The target is a BT-3987-like N-terminal domain-containing protein from Bacteroidales.

Target sequence: MKNNLIMLLCVLLFISCKDDEQMQYAKIYFPLATWAEKSDFFIANFDYEKDTTFIIGTYCGGSIPVPQDVKVSIGLATDSLQKLQVKDPSFANYEVLPESSYEIIPSDMVTVIKKNTNRGDLQVIFRTTELDPAKRYVLPLCINSTSHYELAPQHSYLFFGIKKQ

Starting binder sequence: SKHDIIFPLDAPPAPISFKDGKVTNLGIPKMKDGKLPDAKDVKDYFSKSKGIEVSAKGDTVYIKTKDGEAKLKLAKADKKKKVLKVEVEDL

Nothing here has been measured in the laboratory: the structures and all changes in binding are a model's predictions.

The first candidate makes the replacement I5Q in the binder's first strand, where the isoleucine rests against target I55. Predicted affinity is lower, and the starting design remains the incumbent, the best design so far. The model cannot place this candidate with confidence, perhaps because a polar amide is a poor partner for the hydrocarbon side chain of I55.

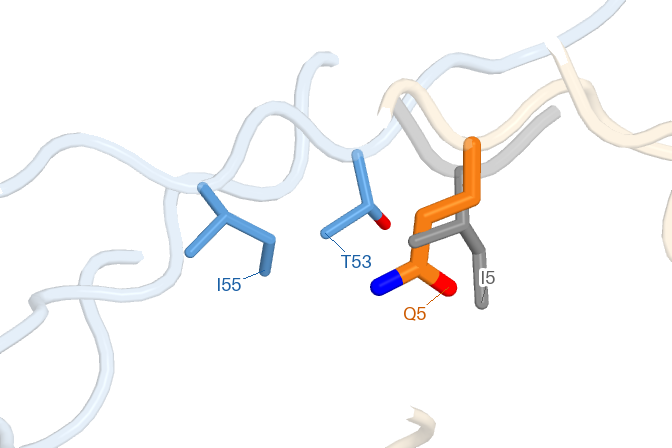
I5Q is laid onto the earlier design's pose near target T53 and I55, with the old side chain gray, the new one orange and target residues blue. Dashes in these pictures mark polar contacts in a single prediction; the discussion ignores those that don't recur across predictions.

P8A and K81A come together. Binder P8, in the first strand, touches target I55 and R119, while the binder's loop residue K81 lies against target F42 and hydrogen-bonds to the backbone of target I43. The result is a predicted loss, and neither replacement is kept. No reliable pose emerges. Alanine offers less contact surface at both sites, but either change could be responsible.

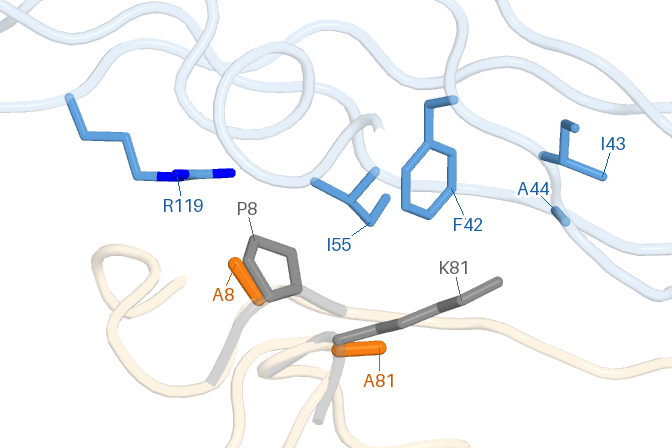
P8A and K81A are laid onto the earlier design's pose, with target F42, I43, A44, I55 and R119.

The next candidate alters a binder loop with A11S and P12F. A11 only grazes target R119, whereas P12 sits firmly against it. By the model, this candidate is less likely to bind, so it is dropped. Its placement is uncertain, and the effects of the added hydroxyl and the bulky ring cannot be separated.

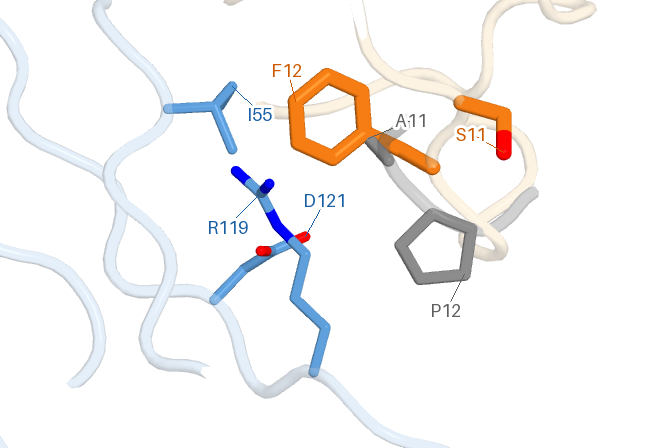
A11S and P12F are shown with target I55, R119 and D121.

P8V changes only the proline that meets target I55 and R119. Predicted affinity falls, and the proline stays. Again the model finds no dependable pose. Valine is also nonpolar, so the position may depend on the shape of proline's ring or its restraint on the backbone, which would also fit the candidate containing P8A.

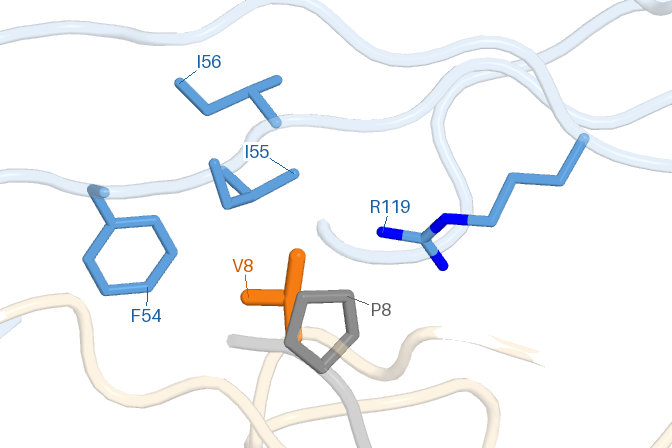
P8V is shown with target F54, I55, I56 and R119.

V83L lengthens a side chain in the binder's seventh strand, where valine only just reaches target F54. This brings a large predicted gain, and the candidate becomes the incumbent. L83 now packs against F54, while binder K81 picks up contact with target W35 and loses its hydrogen bond to target I43. Leucine's extra reach probably fills a gap beside the aromatic ring, burying more nonpolar surface.

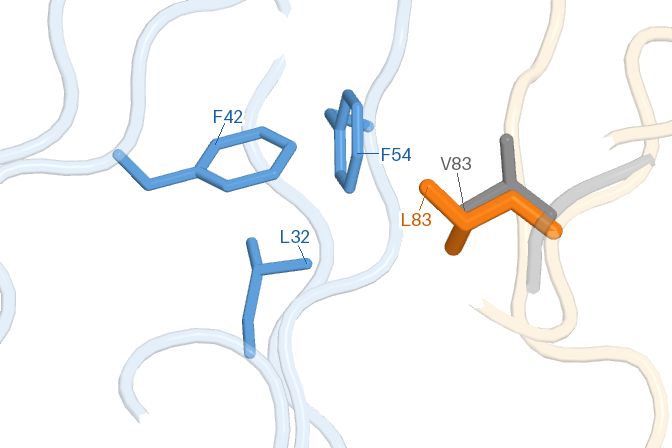
V83L is shown with target L32, F42 and F54.

In the binder's third strand, N25I replaces an asparagine that leans on target Q123. Predicted affinity is essentially unchanged, and the incumbent stands. The isoleucine makes no lasting contact with the target, which suggests that the original contact contributes little.

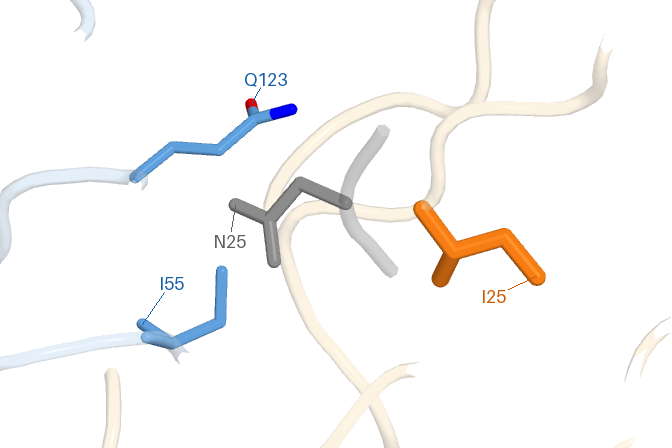
N25I is shown with target I55 and Q123.

P12I replaces the binder's loop proline that lies against target R119. The model finds this candidate more likely to bind, so P12I joins V83L in the incumbent. I12 keeps the contact with R119 and adds a hydrogen bond from its backbone to target D121, and binder D10 now also packs against R119. Unlike proline, isoleucine has a backbone NH to donate, which may explain the benefit. Phenylalanine has one too, so its bulk or the accompanying A11S may have outweighed that advantage earlier.

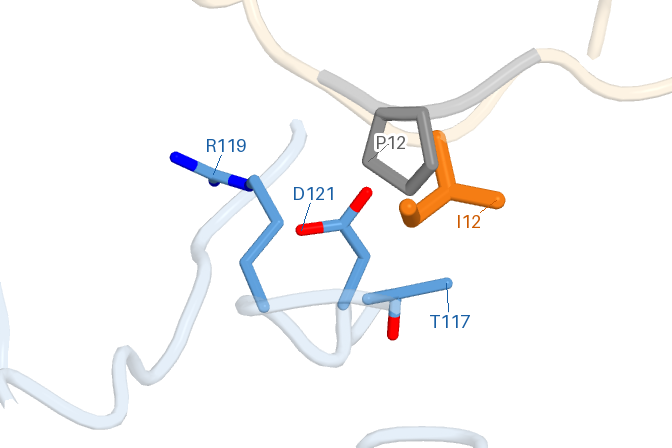
P12I is shown with target T117, R119 and D121.

M31L changes a binder loop residue that has no persistent contact with the target. A predicted loss follows, and methionine is retained. Leucine makes no such contact either, although binder D10 stops packing against target R119. The contacts do not explain how the effect arises.

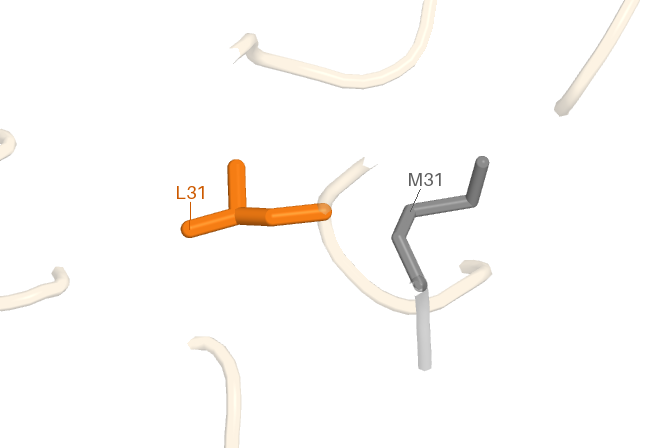
M31L is shown with the old binder laid onto the new pose and no target residue close enough to draw.

A11E puts a charged side chain where the binder's alanine lightly brushes target I55, R119 and D121. Predicted affinity is far lower, and the replacement is discarded. E11 finds no stable partner, binder D10 and I12 both stop packing against R119, and I12 loses its hydrogen bond to D121. A nearby arginine does not guarantee a salt bridge: glutamate may be too large for this spot, or be repelled by D121, displacing the loop.

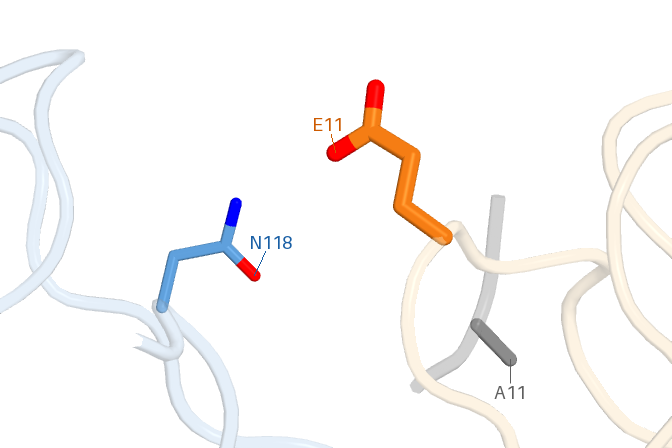
A11E is shown near target N118, with the old binder laid onto the new pose.

Back in the binder's first strand, F7L replaces an aromatic ring that rests on target I55. The prediction hardly moves, so the incumbent keeps F7. Leucine still covers I55, although binder I5 loses contact with target T53 and binder T24 loses a backbone hydrogen bond to target Q123. An aliphatic side chain seems to serve about as well as the ring.

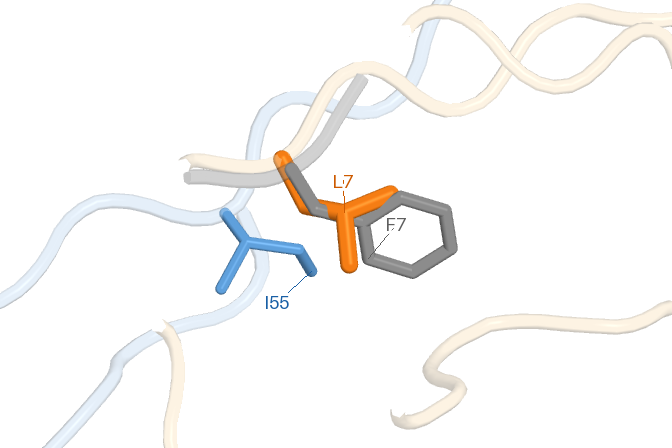
F7L is shown against target I55.

The following candidate pairs F7L with P15K. Binder F7 touches target I55, while P15, in the binder's second strand, has no regular partner on the target. Predicted affinity is higher, and both replacements enter the incumbent. L7 stays on I55, and K15 just reaches target D121. The I5 and T24 contacts disappear as before, the hydrogen bond from binder I12 to D121 goes too, and binder D4 comes near the similarly charged target D47. Since F7L alone is neutral, P15K probably supplies the gain, at least alongside L7. Attraction between lysine and D121 is a possible cause, though so light a contact is thin evidence.

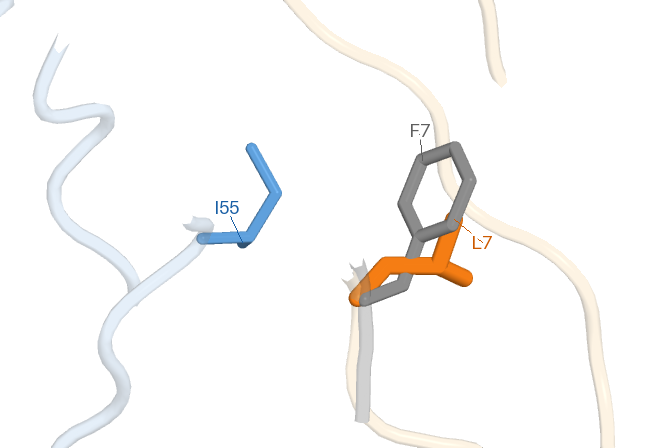
F7L, one of the paired replacements, is shown with target I55.

I6Q alters a binder residue that nestles among target F46, T52 and F54, while its backbone hydrogen-bonds to those of target T53 and I55. The predicted loss is large, and isoleucine stays. Q6 preserves the backbone pairing, still touches F46 and F54, and adds a hydrogen bond to the backbone of target N45. Binder D4 now touches T52, and binder E87 forms a salt bridge with target K50. These additions apparently cannot repay the cost of taking an amide out of water and setting it between aromatic rings.

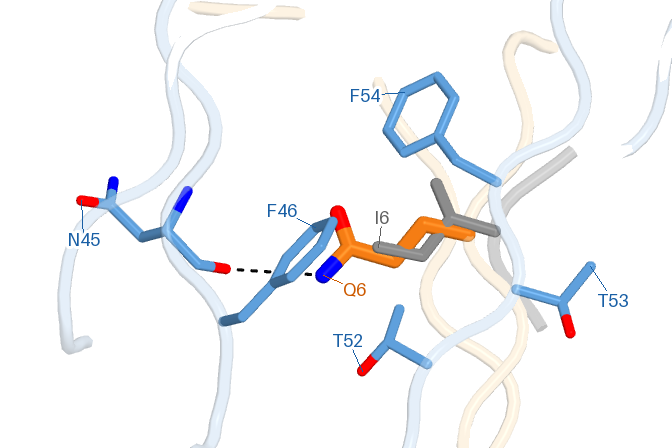
I6Q is shown with target N45, F46, T52, T53 and F54.

M31L is now tried on the updated incumbent, whose methionine still has no steady hold on the target. This time predicted affinity is about level, and the replacement is not adopted. Leucine again forms no lasting contact, so the interface offers no clear reason why the same change fares differently in the two backgrounds.

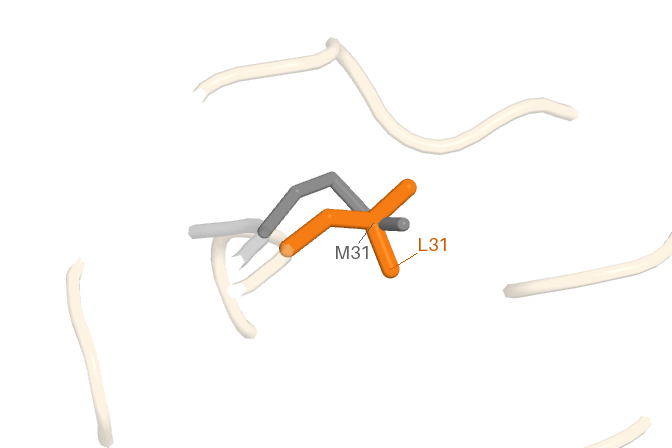
M31L is shown with no target residue near enough to be drawn.

H3N and I6Y both fall in the binder's first strand. H3 lies against target D51, and I6 occupies the patch formed by target F46, T52 and F54. The model rates this candidate much less likely to bind, and the incumbent is unchanged. There is no trustworthy pose to inspect. Tyrosine may be too bulky or too polar for the patch, but H3N could share the responsibility.

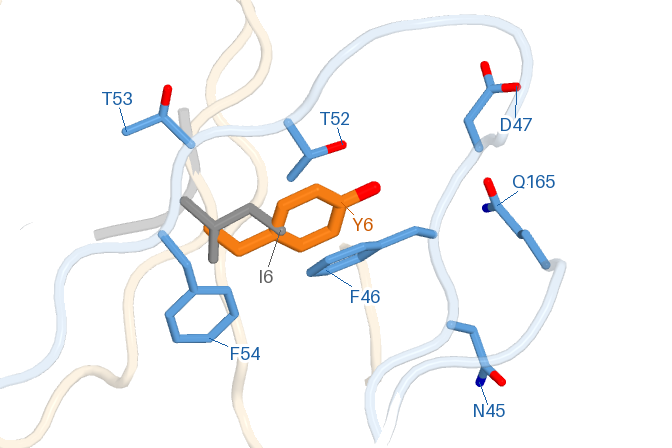
I6Y is shown with target N45, F46, D47, T52, T53, F54 and Q165.

D10S removes the charge from a binder loop residue that forms a salt bridge with target R119. There is no clear predicted gain or loss, and aspartate is kept. Serine hydrogen-bonds to the same arginine, suggesting that a neutral polar partner is sufficient here.

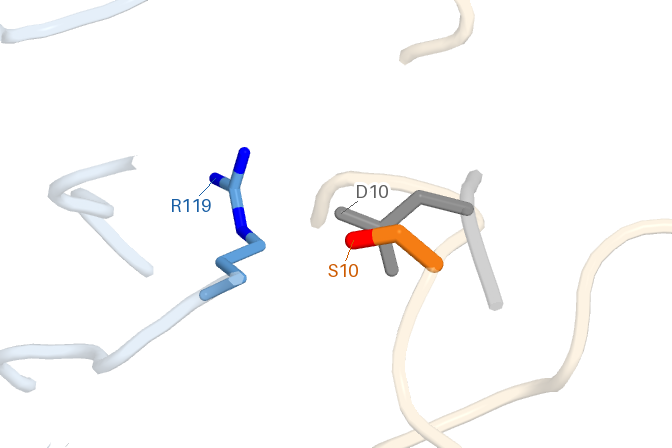
D10S is shown with target R119.

K22W places a large aromatic group in the binder's third strand, where lysine has no consistent contact with the target. Predicted affinity drops sharply, and the candidate is set aside. Tryptophan merely skims target D51, which does not account for so large an effect. Losing a positive charge near that aspartate, or disturbing the binder's own fold, might contribute.

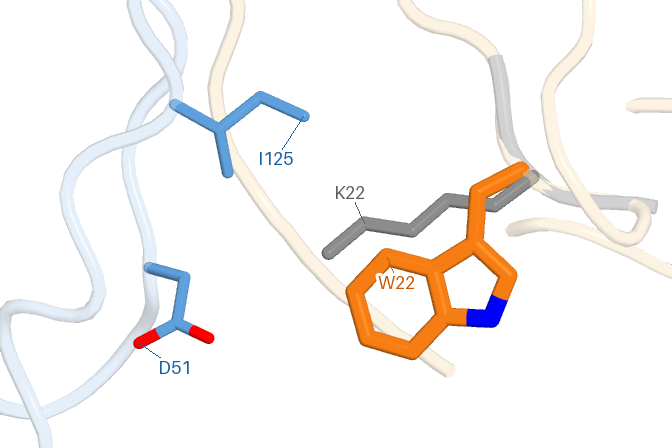
K22W is shown with target D51 and I125.

The best design overall carries F7L, P12I, P15K and V83L. Its predicted affinity is far higher than that of the starting design, and its interface is modelled with confidence.

Final binder sequence: SKHDIILPLDAIPAKISFKDGKVTNLGIPKMKDGKLPDAKDVKDYFSKSKGIEVSAKGDTVYIKTKDGEAKLKLAKADKKKKLLKVEVEDL

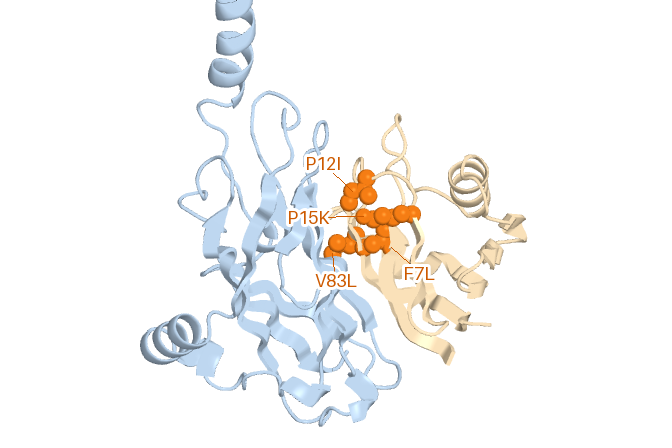
The whole final complex is shown with the target pale blue, the binder pale orange and the side chains that differ from the start as orange spheres.

For this target, the predictions favor a binder whose first strand pairs with the target's backbone, through binder D4 and I6 and target D51, T53 and I55, with well-fitted nonpolar side chains alongside. Binder I6 covers target F46 and F54, and leucine at binder position 83 reaches F54 better than valine does. Around target I55, the model prefers isoleucine to glutamine at binder position 5, accepts leucine or phenylalanine at 7, and favors proline at 8.

Near target R119 and D121, the favored binder has a small alanine at 11, isoleucine at 12, lysine at 15 (tried only with L7), and either aspartate or serine at 10. Salt bridges from binder D4 and K19 to target K50 and E103, and packing by binder K80 and K81 around target W35 and F42, also appear in the modelled interface, though no candidate isolates their value.

The predictions argue against polar replacements at binder positions 5 and 6, removing the proline at 8, glutamate at 11 and tryptophan at 22. On the target's aromatic patch, they favor a snug nonpolar fit over an extra hydrogen bond.